Mutating a nanobody against ribosomal protein uS17

The nanobody covered a surface of uS17 made mostly of strands, with loops at its edge, where small hydrophobic side chains lay among acidic and basic ones. The target was small ribosomal subunit protein uS17 from the PVC group of bacteria. All structures and effects on binding described here came from computation, not experiment.

Target sequence: MAQATETTTGRGPLVGTMTGVVTSDKRDKTRTVEVNYSVKHEKYGKYLRRSTRYQVHDEKNEAKLGDTVQIARCRPLSKTKTFRLVKVVETKTL

Starting nanobody: QVQLVESGGGLVQAEGSLRLSCLVSGDISYALFAGWYRQAPGKQREFVARILFSGTTDYADSVRGRFTISKDNSKKTLYLQMGSLQPEDTAVYYCRLRDYGSYWGQGTQVTVSS

The two are predicted to dock like this:
Amino acid sequence: MAQATETTTGRGPLVGTMTGVVTSDKRDKTRTVEVNYSVKHEKYGKYLRRSTRYQVHDEKNEAKLGDTVQIARCRPLSKTKTFRLVKVVETKTL
Amino acid sequence: QVQLVESGGGLVQAEGSLRLSCLVSGDISYALFAGWYRQAPGKQREFVARILFSGTTDYADSVRGRFTISKDNSKKTLYLQMGSLQPEDTAVYYCRLRDYGSYWGQGTQVTVSS
Repeated sequence: MAQATETTTGRGPLVGTMTGVVTSDKRDKTRTVEVNYSVKHEKYGKYLRRSTRYQVHDEKNEAKLGDTVQIARCRPLSKTKTFRLVKVVETKTL
Repeated sequence: QVQLVESGGGLVQAEGSLRLSCLVSGDISYALFAGWYRQAPGKQREFVARILFSGTTDYADSVRGRFTISKDNSKKTLYLQMGSLQPEDTAVYYCRLRDYGSYWGQGTQVTVSS
């Protein structure tokens, strides 16, 4: 998948960012991030809350276990990493 | 609008136990996390415990093994079971719900006497 042409730092937030919580920081430059979202149940028409965990690229190892972060989809950096860290919104201790 | 009301604080002897409750006037199951923080006199507010939407919990090192966070979605209530309390645990305890924004309760005092 080709990377979007707008990947540079110093511009406004990328469209399609998501917010989640880091659930693992064990791997170098890789974080697991839990994201919550709503889906509309096809049969009942009600919204259901789901969670998904993404493998997120963190080049500078900025995000730590428990931090609240923003992430965005990027071109695949490996077989399982299709998201990158945008910023740390809040550290766990705060 | 979400409102949080803590209860269950009080005076307890060292090694005692307390259970804090936090009643939420919204749907706690949609939050990124809910949690407990505390502030001792003259100190910054510090993280105590949290529970993610998925049910995953985490604790500050100083309380790990002594405190347990839990939630009851049907009662819209967040709990903190505090055991083996020490004078250093004396603080105002605040519940917090983190979704798009952040909501805080007004706090409940916990005092642990030696």

Numbering runs sequentially along each chain, not by an antibody scheme. All mutations were in the binder, and each design was built on and compared with the best so far, called the incumbent.

The first design was R50I/S54N. In the binder's CDR2, R50 had hydrogen-bonded to the backbone of target G66 and packed against G66 and K92, while S54 had hydrogen-bonded to target E34. Relative to the incumbent, the predicted interaction was weaker. The complex could not be modelled reliably, but isoleucine cannot donate a side-chain hydrogen bond, which may have contributed.

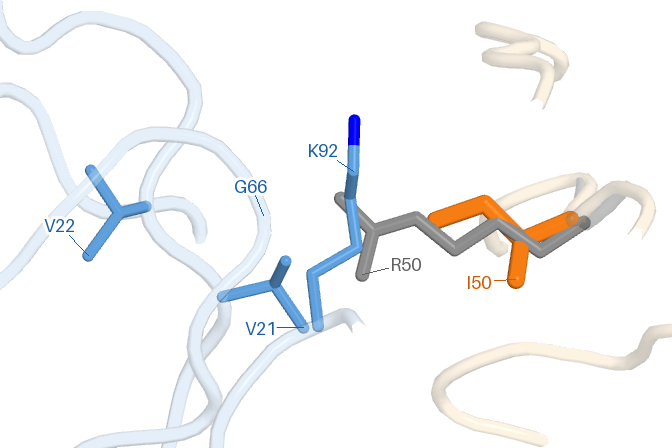
R50I overlaid on the earlier pose near target V21, G66 and K92, with the old side chain gray, the new one orange and target residues blue. Here and below, any dashes link polar atoms that lie close in one sampled model; the text counts only contacts that most of the models share.

Y30H/L52I/Y59H changed a CDR1 tyrosine lying against target R49, a CDR2 leucine on target V21 and a CDR2 tyrosine that grazed target K92. The variant underperformed the incumbent in predicted binding. I52 still reached V21, but H30 only brushed target N36, H59 had no lasting contact, and binder T56 lost its hydrogen bond to target R53. These losses together may explain the decline.

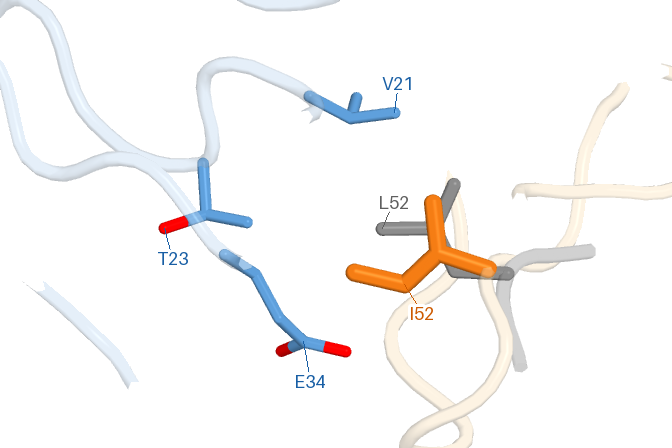
L52I beside target V21, T23 and E34.

In A31T/F53K, the CDR1 alanine had made a backbone hydrogen bond to target N36, and the CDR2 phenylalanine had rested on target N36, R49, R50 and S51. The computed effect on binding was severely detrimental. No dependable pose emerged. Replacing a flat ring with a positive charge beside target arginines was a plausible cause.

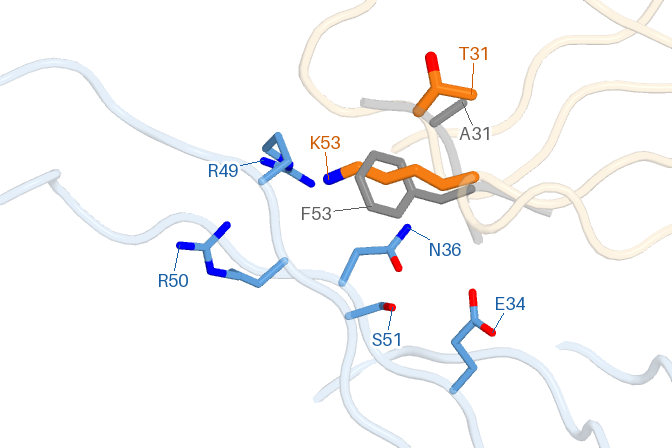
F53K and A31T overlaid on the earlier pose near target N36, R49, R50 and S51.

L52Y/R98N replaced the leucine on target V21 and a CDR3 arginine that formed a salt bridge with target E90. It made the predicted interaction much weaker, and the binder's placement became uncertain. Tyrosine may have been too bulky, and asparagine could not keep the charge pair.

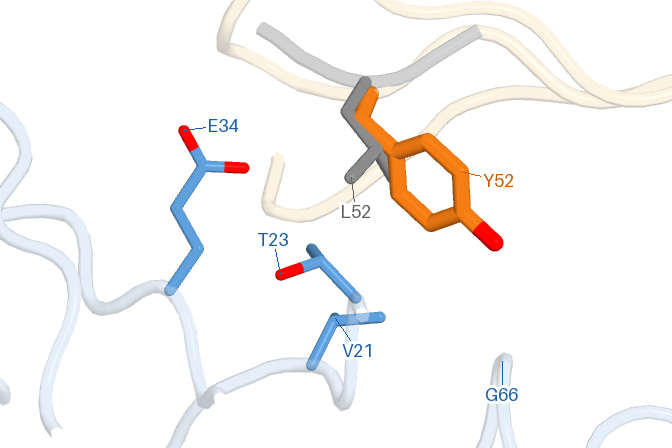
L52Y among target V21, T23, E34 and G66.

Y30K/F53W/S54Y altered both rings touching target R49 and the serine bonded to target E34. Its modelled binding fell far short of the incumbent's. Without a trustworthy structure, crowding by the larger CDR2 side chains and repulsion between K30 and R49 remained only possibilities.

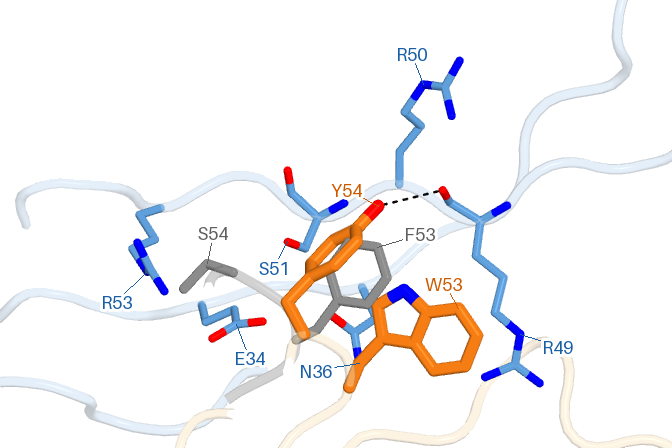
S54Y and F53W near target E34, N36, R49 and R53.

L52I/F53W/S54H changed consecutive CDR2 residues that had met target V21, the stretch from R49 to S51, and E34, respectively. The predicted effect was strongly detrimental, again with no reliable pose. Like the previous design, it enlarged positions 53 and 54 together, suggesting limited room there.

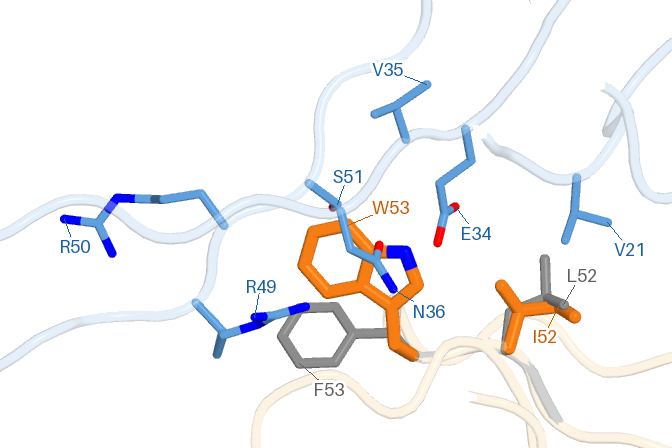
F53W and L52I overlaid on the earlier pose near target V21, N36 and R49 to S51.

Y30D/S54L replaced the tyrosine against target R49 and the serine hydrogen-bonded to target E34. The modelled interaction was weaker than the incumbent's. D30 formed a salt bridge with R49, and L54 leaned on target E34 and S51. The new charge pair apparently did not repay the lost ring packing and hydrogen bonding.

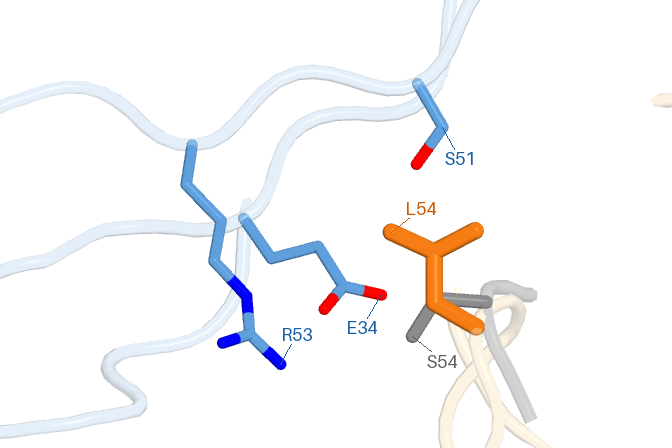
S54L beside target E34, S51 and R53.

A34M/R98F changed a CDR1 alanine with no persistent target contact and the arginine paired with target E90. The variant outperformed the incumbent in predicted binding and took its place. The pose shifted, with F98 settling on target T19 and T68, binder L32 reaching target G20 and V21, and the backbone of binder Y30 bonding to target N36. Threonine methyl groups can support an aromatic ring, so F98 was the likelier contributor, although M34, still without a steady contact, could have acted indirectly.

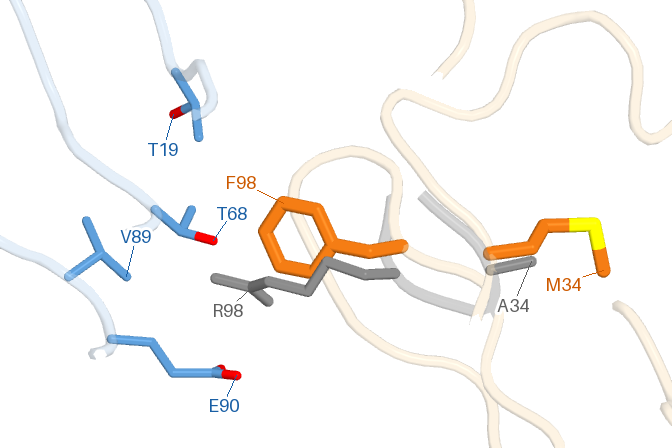
R98F and A34M, with target T19, T68, V89 and E90.

D99N/Y100N followed in CDR3, where D99 now formed a salt bridge with target R49 and Y100 lay on target T19. Its computed effect was favorable, and it became the incumbent. N99 only skimmed target N36 and R49, and N100 had no stable contact. The contacts did not explain the gain.

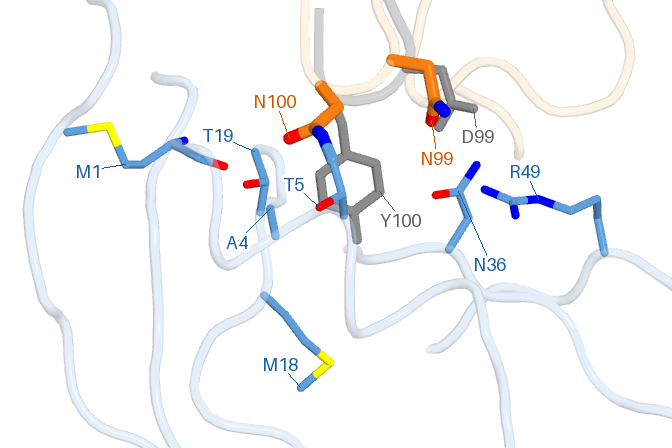
D99N and Y100N, with target T19, N36 and R49.

S29R/N99S replaced a CDR1 serine that lightly touched target R49 and the newly introduced N99, just as lightly engaged. It made the predicted interaction much weaker. R29 packed on target Y47 and formed backbone hydrogen bonds with target S38 and R49, binder I28 also bonded to R49, and S99 had no steady contact. Binder Y30, however, lost its hold on target N36 and R49, so the new CDR1 contacts seemingly displaced more useful ones.

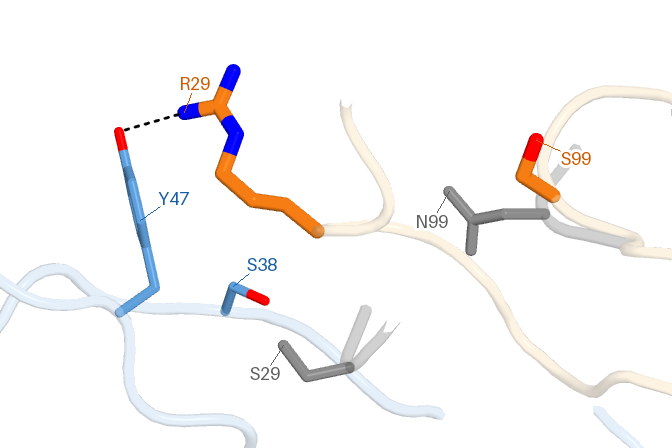
S29R and N99S, with the old binder overlaid on the new pose and target S38 and Y47 drawn.

F33L/R50Q/R96K changed the CDR1 ring on target V21, the CDR2 arginine at target G66 and a CDR3 arginine paired with target E90. Its predicted binding surpassed the incumbent's, and all three mutations were carried forward. L33 kept the packing, Q50 the hydrogen bond and K96 the salt bridge. Binder Y37 gained a hydrogen bond to the backbone of target K92, F98 reached target V89, and S102 bonded to E90. Binder R64 no longer sat near the like charge of K92, though Y30 lost a backbone bond to target R49. Smaller side chains doing the same jobs may have allowed a closer fit.

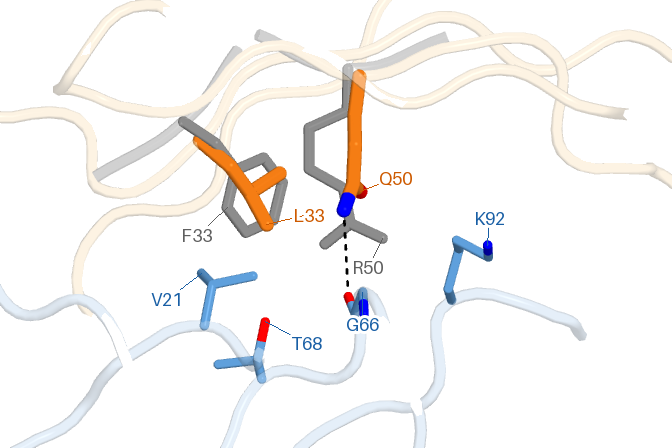
R50Q and F33L near target V21, G66, T68 and K92.

F53L/K96Y replaced the ring on target N36 and R49 to S51, along with the lysine paired with target E90. The modelled effect was highly detrimental, and no credible pose was found. Losing either the broad ring or the positive charge could have been responsible.

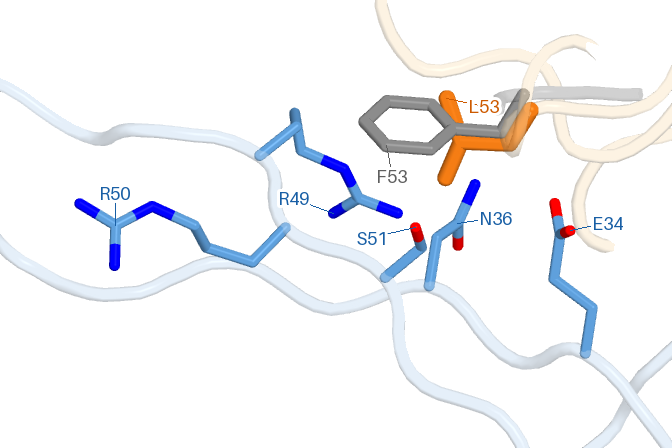
F53L overlaid on the earlier pose near target N36 and R49 to S51.

In Q50R/T56R/N100Y, the glutamine had bonded to target G66, the CDR2 threonine had bonded to target R53, and the asparagine had no regular partner. The predicted interaction became far weaker. Binder R50 kept the G66 bond, but R56 merely grazed target E34 and Y100 found no steady contact. Binder L33 left target V21, and L52 lost the packing it had by then made on E34. The long arginines may have disturbed the seating of these leucines.

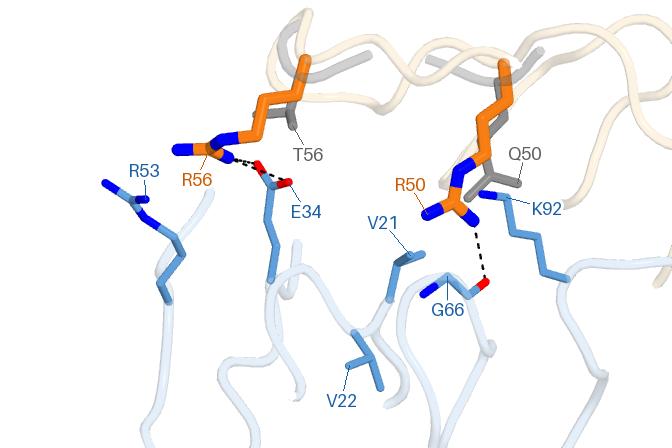
Q50R and T56R near target V21, E34, R53 and G66.

Q50R/S102A changed the same glutamine and the CDR3 serine hydrogen-bonded to target E90. The variant greatly underperformed the incumbent in computed binding. Binder R50 again held target G66, A102 hardly reached E90, and binder Y37 and K96 gained bonds to the backbone of target L94. The same leucine contacts vanished as before, suggesting that arginine at position 50 suited this interface less well than the starting one, though it was never restored alone.

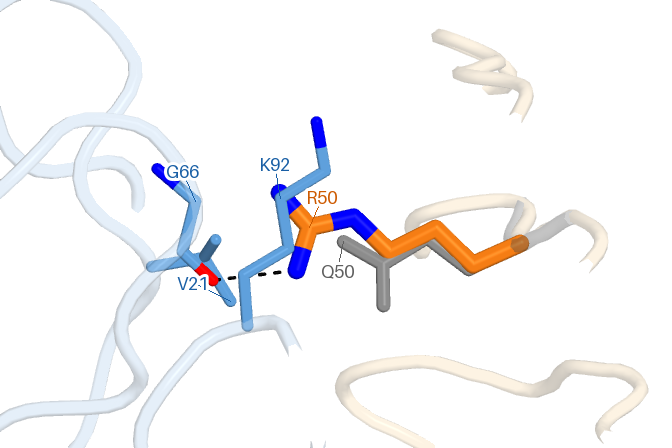
Q50R near target V21, G66 and K92, with the old binder overlaid on the new pose.

F53I/T56S altered the ring against target N36 and R49 to S51 and the threonine bonded to target R53. The predicted effect was sharply detrimental. Neither new residue held a contact, and target E34 lost both its packing with binder L52 and its backbone bond from S54. CDR2 appeared to loosen as a unit.

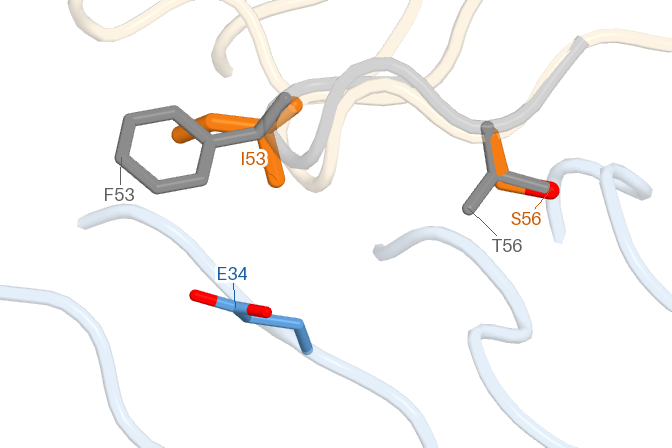
F53I and T56S, with the old binder overlaid on the new pose and target E34 drawn.

Y30H/L32M changed the tyrosine engaging target N36 and R49 and the CDR1 leucine covering target T19, G20 and V21. The predicted interaction was about as strong as before, so the incumbent stayed. Both replacements preserved those contacts, while H30 added a backbone bond to R49 and binder Q50 touched target K92. Unlike in the earlier Y30H design, histidine stayed against R49, so its fit probably depended on the pose and accompanying mutations.

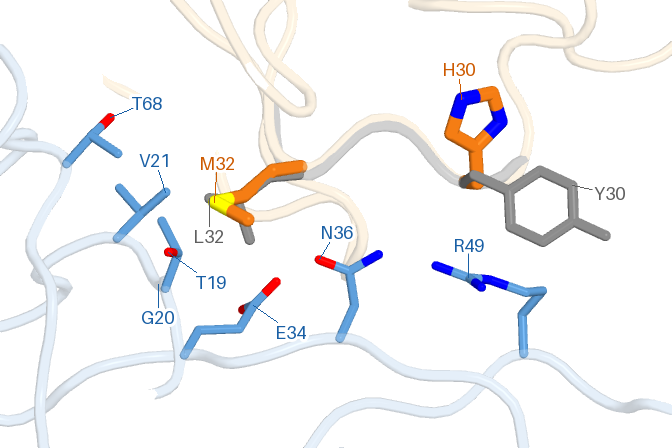
L32M and Y30H near target T19, G20, V21, N36 and R49.

L52F/S102D replaced the leucine on target V21 and E34 and the serine bonded to target E90. Its modelled binding was far below the incumbent's, with the pose unresolved. A ring at position 52 may again have been too large, and aspartate would be expected to repel E90.

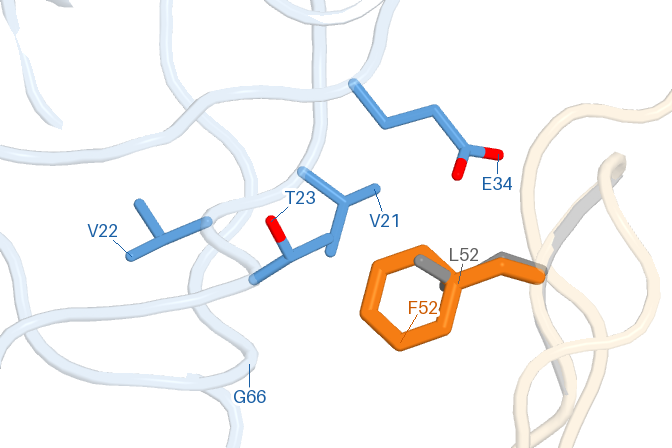
L52F overlaid on the earlier pose near target V21, T23, E34 and G66.

S29P/Y30R/F98L changed the serine skimming target R49, the tyrosine at target N36 and R49, and the ring spanning target T19, T68, V89 and E90. The computed effect was heavily detrimental. P29 had no steady contact, R30 lay against the like-charged R49, and L98 retained only T68. Binder L32 also left target G20 and V21. Repulsion and reduced coverage probably both contributed.

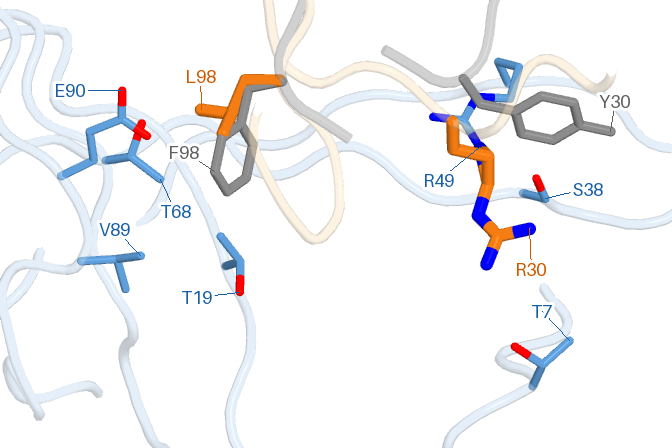
F98L and Y30R, with target T19, R49, T68, V89 and E90.

The best design overall carried F33L/A34M/R50Q/R96K/R98F/D99N/Y100N. It had a confidently modelled interface and was predicted to bind far better than the starting nanobody.

Final nanobody: QVQLVESGGGLVQAEGSLRLSCLVSGDISYALLMGWYRQAPGKQREFVAQILFSGTTDYADSVRGRFTISKDNSKKTLYLQMGSLQPEDTAVYYCKLFNNGSYWGQGTQVTVSS

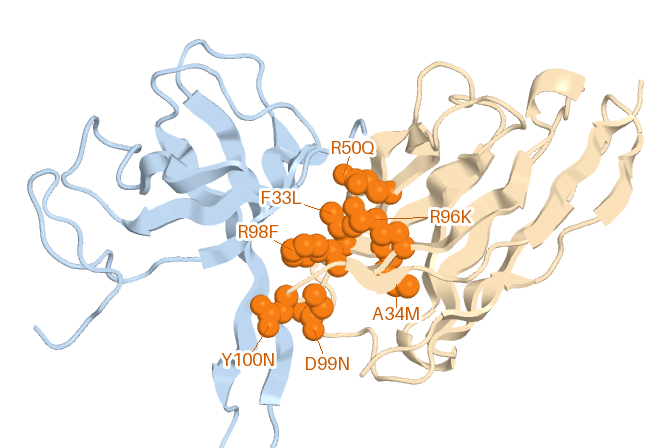
The final complex, with the target pale blue, the binder pale orange and side chains that differ from the start as orange spheres.

Because mutations always came in groups, the preferences at single positions remained inferences. The predictions favored phenylalanine at binder position 53, against target N36 and R49 to S51, and at 98, across target T19, T68, V89 and E90. Around target V21 they favored aliphatic side chains, with leucine at 33 and 52 and leucine or methionine at 32. Position 30 suited tyrosine, or histidine in the later pose, against target R49.

Around this packing, the predictions favored compact polar partners: Q50 for the backbone of target G66, S54 for E34, T56 for R53, and K96 with S102 for E90. Binder Y37, F47 and D58, which were never varied, met target K92. The changes to avoid, as modelled, were replacing F53, putting a ring at 52, enlarging 54, restoring arginine at 50 in the final interface, and placing like charges beside target R49 or E90. An added salt bridge or hydrogen bond did not ensure better predicted binding when existing packing was lost with it.